Q: What surface does this minibinder cover on its target, a nucleotidyltransferase family protein from Trebonia sp.?

The target sequence: MTDDVLTMEELRRRRAEILDLARKRGAHRIAVFGSVARGKARPDTDLDLLVDFELGAFLLDHVALVQDLEELRGLAVDVVTRNALKPRDEHICAEAIDL

The starting binder: MNLEEAYFNFLASLSPKIREKFLKKLGKINEKWRILINGGAPDPKQTLKELVRDVMDLAEEFKGYSRSPQAFEDFMRELAKMQ

Folding the sequences together gives this model.
């Protein structure tokens, strides 16, 4: 329960752990978007992630991924799939930073 | 205990025939999830929560067939974390 804000540098230090959790749930191509990617995160900022799910993944893999990542850092995580993005969301693609 | 362990323990608590019925119904919920992840939901975050609720309702329907009350309770507890 610290007041430190989440940064891309901190996420990169934990890159191997994050990617390992994602792979276990059938998720890959993990990118960060939103306030963290823009360098404007605040202590109450959600971590916004873009992912792709493997064809064999299912609903509970998505749920488990969110829960695993929230436990890792102790903050809210939002997982969005690349295929869910609409044309109006092109700013998300432009700002996203691959892990 | 995590969601994956709780799920498999609950499945193992059902006879093979009942497990097949549960999995068929779960598959219908998962079809909606595939629509969600392909951009077919206007509110993806709320839709995910609703689908998790649907899984909880399905598990409740099958509670009486579980040979392990603990496996059912563990699965419900893990699902409830998303609510």
């Amino acid at each position: 329960m610290t007041d430190d804000v989440l940064t891309m540098e901190e996420l990169r230090r934990r890159r191997a752990e994050i990617l390992d959790l994602a792979r276990k749930r059938g998720a890959h191509r993990i990118a960060v978007f939103g306030s963290v990617a823009r360098g404007k995160a605040r202590p109450d900022t959600d971590l916004d992630l873009l992912v792709d799910f493997e064809l064999g993944a299912f609903l509970l893999d998505h749920v488990a991924l969110v829960q695993d990542l929230e436990e890792l850092r102790g903050l809210a995580v939002d997982v969005v799939t690349r295929n869910a993005l609409k044309p109006r969301d092109e700013h998300i693609c432009a700002e996203a930073i691959d892990l | 205990m995590n969601l994956e362990e709780a799920y498999f323990n609950f499945l193992a608590s059902l006879s093979p025939k009942i497990r097949e019925k549960f999995l068929k119904k779960l598959g219908k919920i998962n079809e909606k999830w595939r629509i969600l992840i392909n951009g077919g939901a206007p509110d993806p975050k709320q839709t995910l929560k609703e689908l998790v609720r649907d899984v909880m309702d399905l598990a409740e329907e099958f509670k009486g067939y579980s040979r392990s009350p603990q496996a059912f309770e563990d699965f419900m507890r893990e699902l409830a974390k998303m609510q």

A: Its four helices cover a largely hydrophobic patch around target F58, L59, L60, H62 and V63, bordered by polar and charged residues. All structures and outcomes here are computed predictions, untested by experiment. Each variant edits the template, meaning the best binder so far.

Q: What do P69A and E78V do in helix 4?

A: The variant is predicted to bind far worse, with no reliable placement on the target. Binder P69 has no stable contact, while E78 makes a backbone hydrogen bond to target Q67. Valine suits helices poorly, but either edit could be responsible.

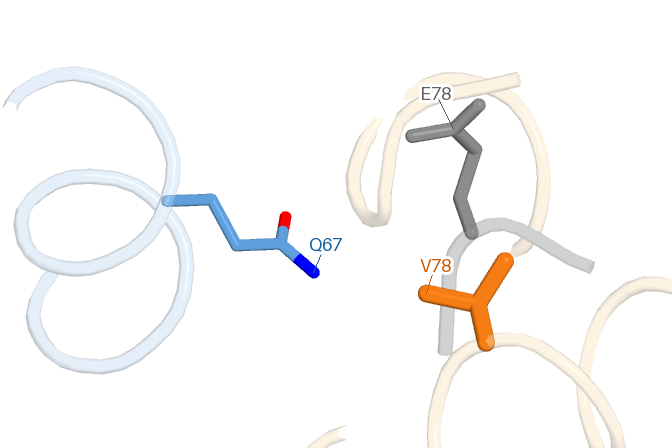
E78V beside target Q67, with the old side chain gray, the new one orange and target residues blue. The close-ups each come from a single predicted structure, whose polar contacts are dashed; a bond that most other predictions lack is treated as absent in the text.

Q: What about L3Q in helix 1?

A: It brings a large predicted loss. The leucine rests against target L60, V63 and A64. Polar glutamine probably suits that greasy surface badly, and the binder's position becomes uncertain.

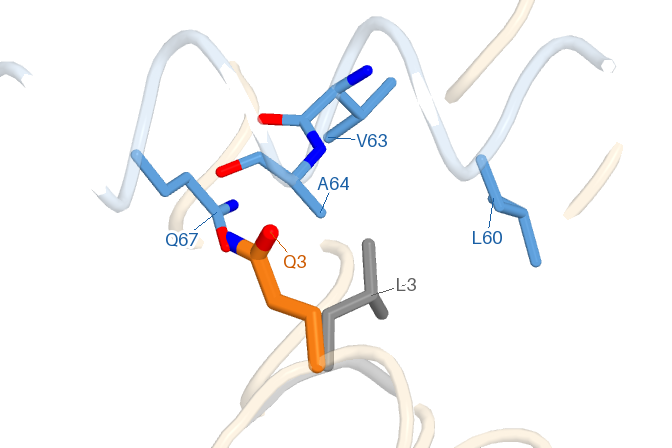
L3Q overlaid on the template's pose, near target L60, V63, A64 and Q67.

Q: And M82Q in helix 4?

A: The modelled interface deteriorates sharply and loses definition. Methionine covers target V63 and V66. Glutamine has similar reach, but burying its amide against valines would cost it hydrogen bonds to water.

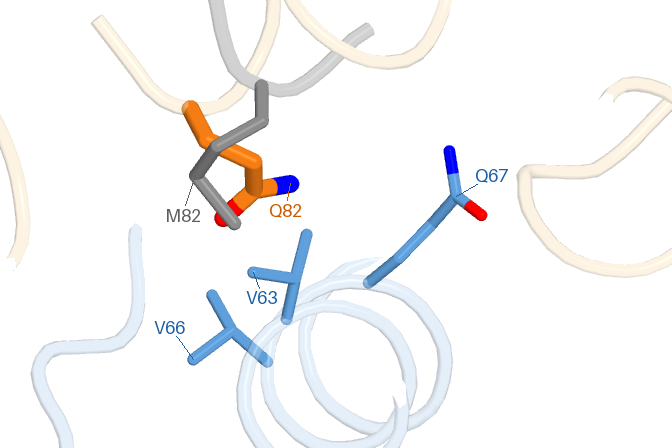
M82Q with target V63, V66 and Q67.

Q: How do Y7F and R34Y fare?

A: They come out ahead in the prediction, and both enter the template. In helix 1, phenylalanine keeps tyrosine's packing against target F58 and L60. In helix 2, arginine's hydrogen bonds to the backbone of target L55 and A57 vanish, and Y34 finds no lasting partner. These contacts don't explain the gain.

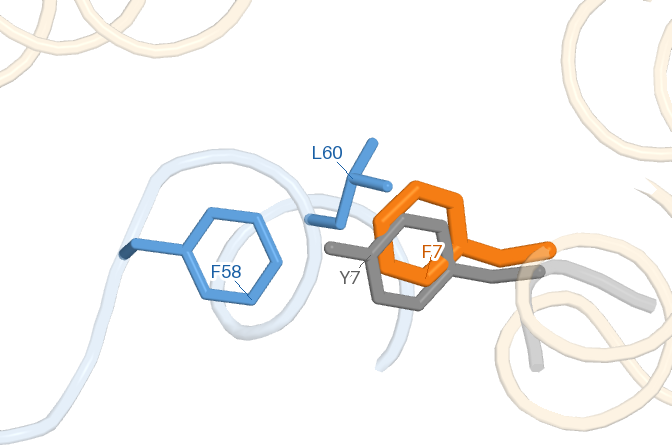
Y7F with target F58 and L60.

Q: What follows from E4Y with F7H?

A: Predicted binding is far worse, without a dependable pose. Helix 1 gives up E4's salt bridge to target R25 and offers a smaller, more polar ring to target F58 and L60. Either could hurt.

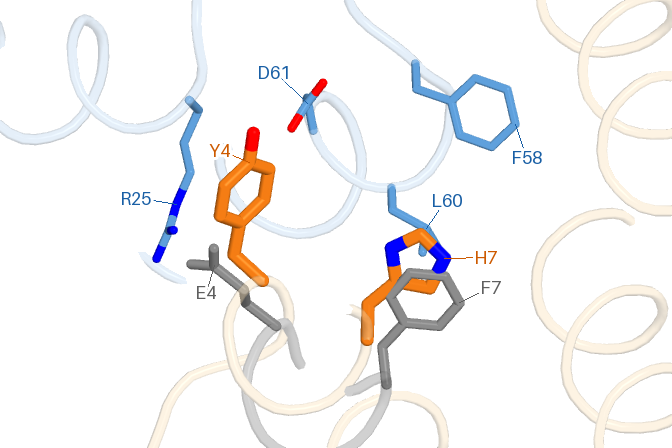
E4Y and F7H with target R25, F58, L60 and D61.

Q: And K45R with F75M?

A: The pair falls far behind in the prediction, its placement unresolved. Binder K45, in helix 3, pairs with target D46 and touches target D78; binder F75, in helix 4, meets target L60. Charge and hydrophobicity are preserved, so shape may matter.

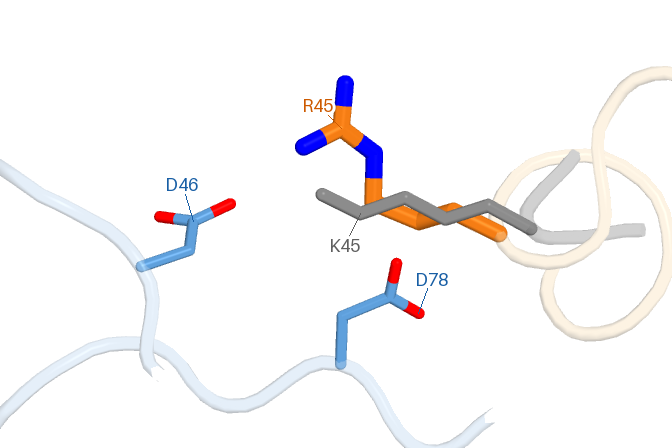
K45R overlaid on the template's pose, near target D46 and D78.

Q: What about F7Y with E78L?

A: The modelled interface improves, making this the template. The restored tyrosine still lies against target F58 and L60, and leucine keeps the backbone hydrogen bond to target Q67, though binder K45 stops touching target D78. Leucine may suit helix 4, but neither edit is isolated, and the contacts offer no clear cause.

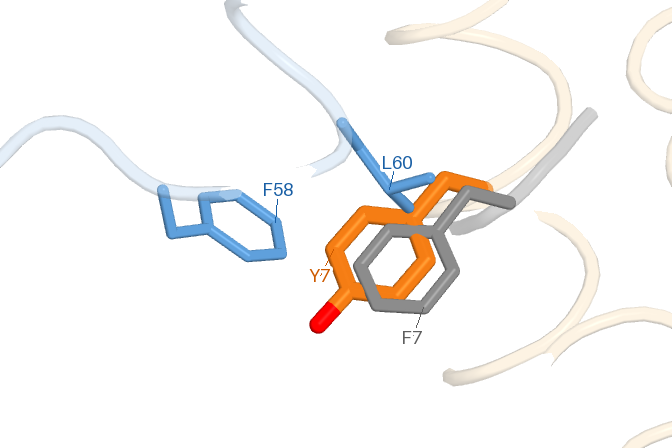
F7Y with target F58 and L60.

Q: How about N38K with Y65F?

A: They are predicted to impair binding severely, leaving no clear pose. Binder N38, in helix 2, hydrogen-bonds to target N83, which a longer, charged lysine may fail to do. Binder Y65 has no persistent contact, but its edit could affect helix 3.

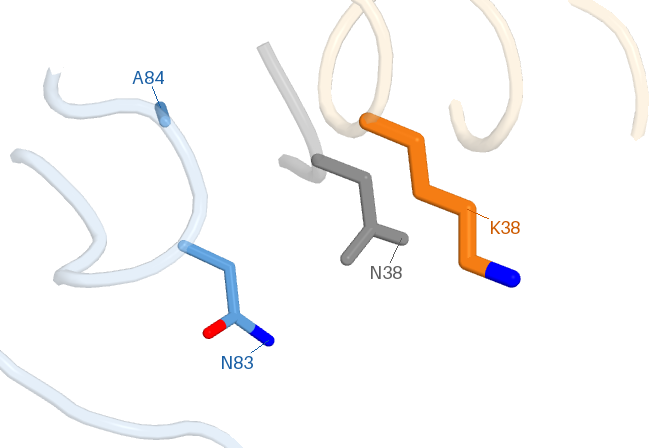
N38K overlaid on the template's pose, near target N83 and A84.

Q: And Y7F with I37T?

A: The predicted loss is large, and the docking uncertain. Binder I37, in helix 2, nestles against target T81 and makes backbone hydrogen bonds with target T81 and A84. Since F7 preserves its packing in an earlier template, the smaller, polar threonine is the likelier cause.

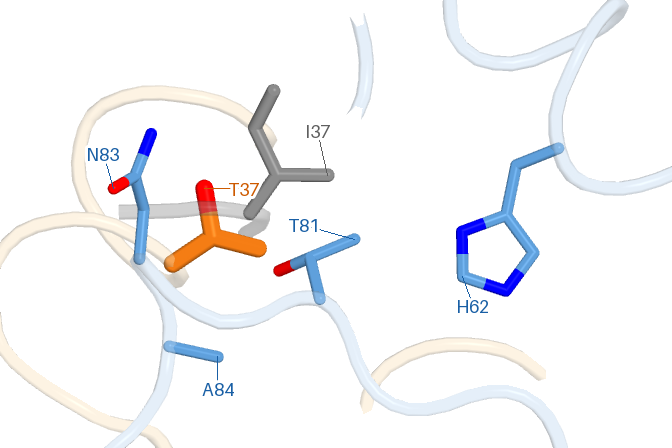
I37T with target H62, T81, N83 and A84.

Q: What do N30M and L51N do?

A: The modelled interface deteriorates badly, with no settled arrangement. Binder N30, in helix 2, touches target F58 and hydrogen-bonds to target L59's backbone, a bond methionine's side chain cannot replace. In helix 3, L51N makes a hydrophobic partner of that same L59 polar.

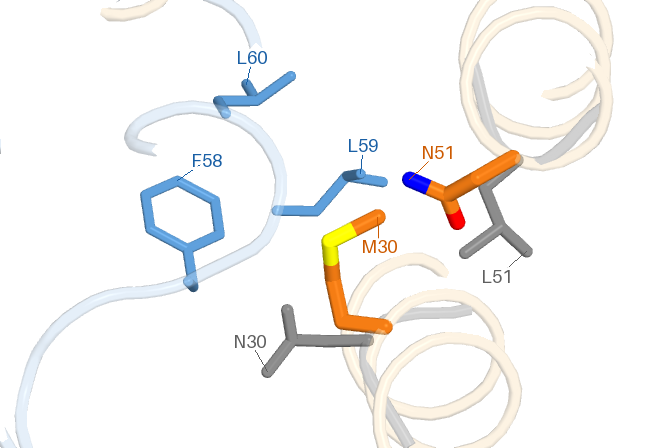
N30M and L51N overlaid on the template's pose, near target F58, L59 and L60.

Q: And N30D with I37M?

A: This variant is predicted to bind much worse and cannot be placed reliably. Aspartate would bring charge beside target F58, while methionine lacks isoleucine's branched shape against target T81. Their effects can't be separated.

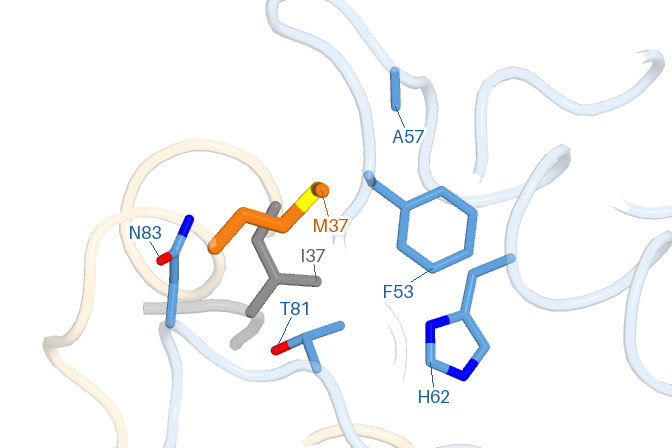
I37M with target F53, A57, H62, T81 and N83.

Q: What about V52L and V55Y in helix 3?

A: They come out far behind in the prediction. Binder V52 contacts target V63, and binder V55 only grazes target L59. Larger side chains may crowd the interface, though no trustworthy pose shows this.

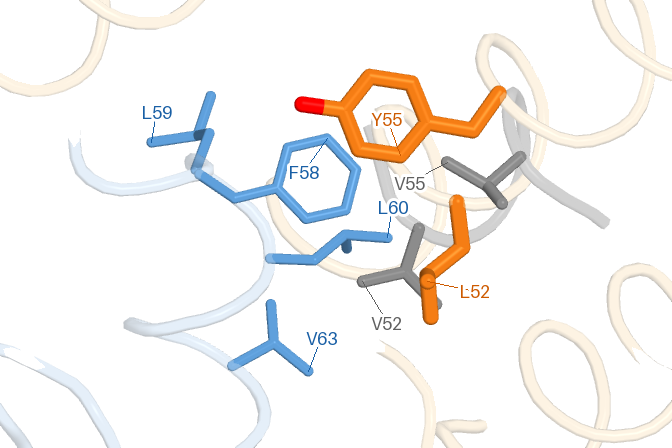
V55Y and V52L with target F58, L59, L60 and V63.

Q: How do L36I and L48E fare?

A: They bring a heavy predicted loss and an ill-defined complex. Binder L36, in helix 2, just brushes target A84, whereas binder L48, in helix 3, leans on target H62. Partly burying a glutamate there could be costly.

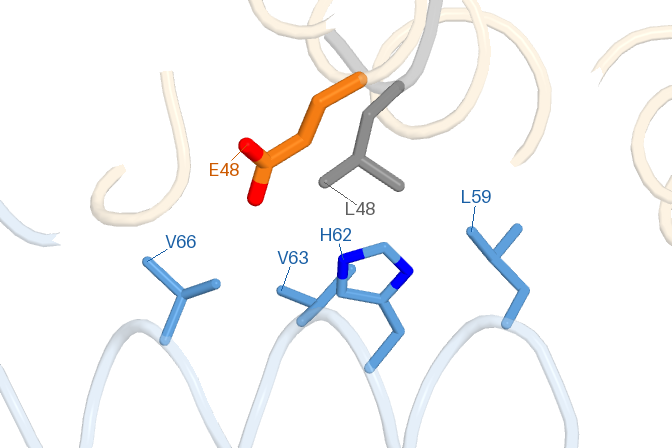
L48E overlaid on the template's pose, near target L59, H62, V63 and V66.

Q: And K45H with L79V?

A: Predicted binding is greatly impaired, with no convincing pose. Histidine, shorter and mostly neutral, probably cannot keep lysine's salt bridge to target D46. Binder L79 scarcely reaches target L60, but valine might unsettle helix 4.

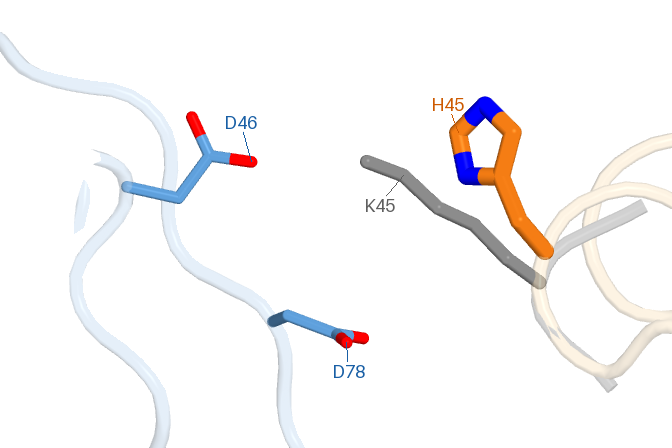
K45H overlaid on the template's pose, near target D46 and D78.

Q: What happens with W33N and L78M?

A: The modelled interface deteriorates greatly and becomes indistinct. Binder W33, in helix 2, fits against target F53, A57, F58, L59 and H62, also hydrogen-bonding to that histidine. Asparagine cannot fill this space, which probably matters more than the edit at 78, whose bond to target Q67 involves the backbone.

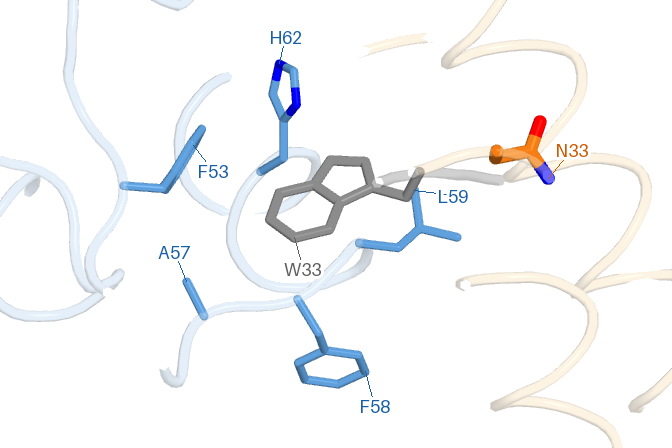
W33N overlaid on the template's pose, near target F53, A57, F58, L59 and H62.

Q: What about G39Y in helix 2?

A: It gives a predicted gain and joins the template. Glycine only skims target N83, A84 and K86; tyrosine recovers a backbone hydrogen bond to K86 seen in the starting design. Binder I37 gains packing against target F53 but loses its bond with target A84, suggesting that this end of the helix reseats.

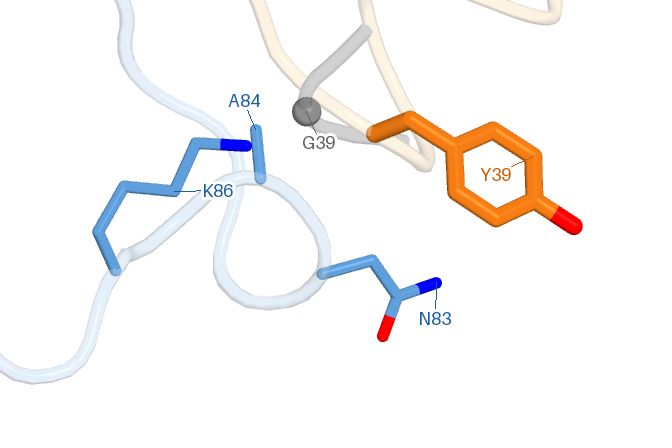
G39Y with target N83, A84 and K86.

Q: And K45E with V55L?

A: The variant is predicted to bind far worse. The salt bridge to target D46 gives way to a negative charge near target D46 and D78. Repulsion plausibly outweighs binder L55's new contact with target L60.

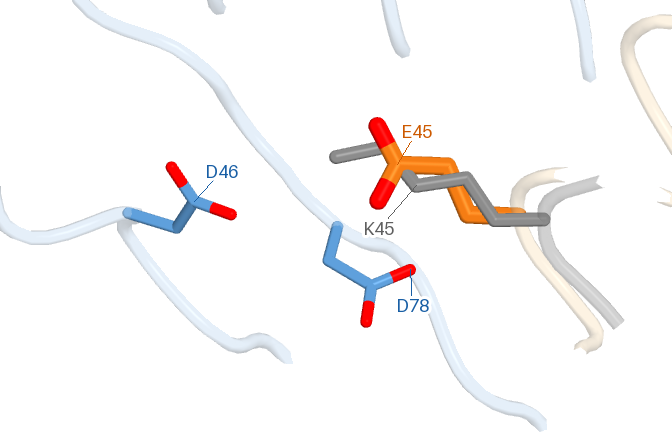
K45E with target D46 and D78.

Q: How do W33F and L48N do?

A: They land far behind in the prediction, lacking a firm pose. Phenylalanine is smaller than tryptophan and cannot hydrogen-bond to target H62, while L48N removes a hydrophobic neighbour of that histidine. Both may contribute.

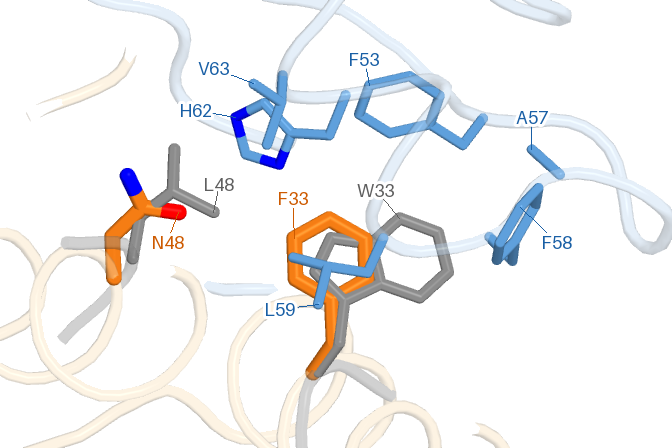
W33F and L48N overlaid on the template's pose, near target F53, A57, F58, L59, H62 and V63.

Q: Which design is best overall?

A: The one carrying R34Y, E78L and G39Y: MNLEEAYFNFLASLSPKIREKFLKKLGKINEKWYILINYGAPDPKQTLKELVRDVMDLAEEFKGYSRSPQAFEDFMRLLAKMQ

It is predicted to bind far better than the start. Its confidently modelled interface also includes a salt bridge from binder K81 to target E71.

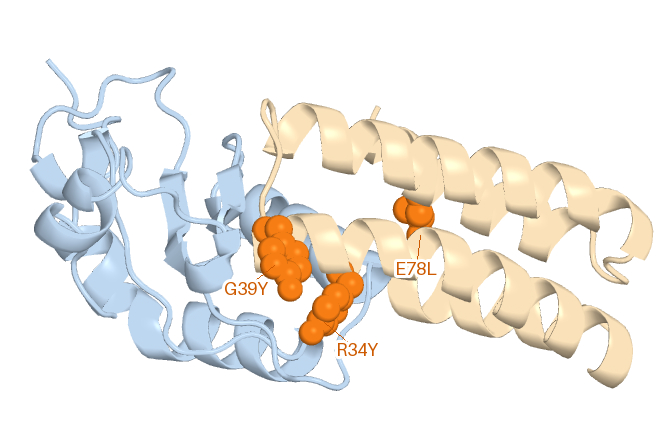
The final complex, with the target pale blue, the binder pale orange and side chains differing from the start as orange spheres.

Q: What does this target want from a binder?

A: The predictions favor hydrophobic cover from binder L3, I37, L48, L51, F75 and M82, with tyrosine or phenylalanine at 7 and tryptophan at 33. Around these, they favor asparagines at 30 and 38 for hydrogen bonds, an acid at 4 facing target R25, and lysine at 45 facing target D46. Binder Y39 is the only individually isolated gain; Y34 and L78 arrive with other edits.

They disfavor glutamine at 3 or 82. Less certainly, because those edits come in pairs, they also disfavor shrinking W33, making other packing residues polar, enlarging 52 and 55, and placing an acid at 45.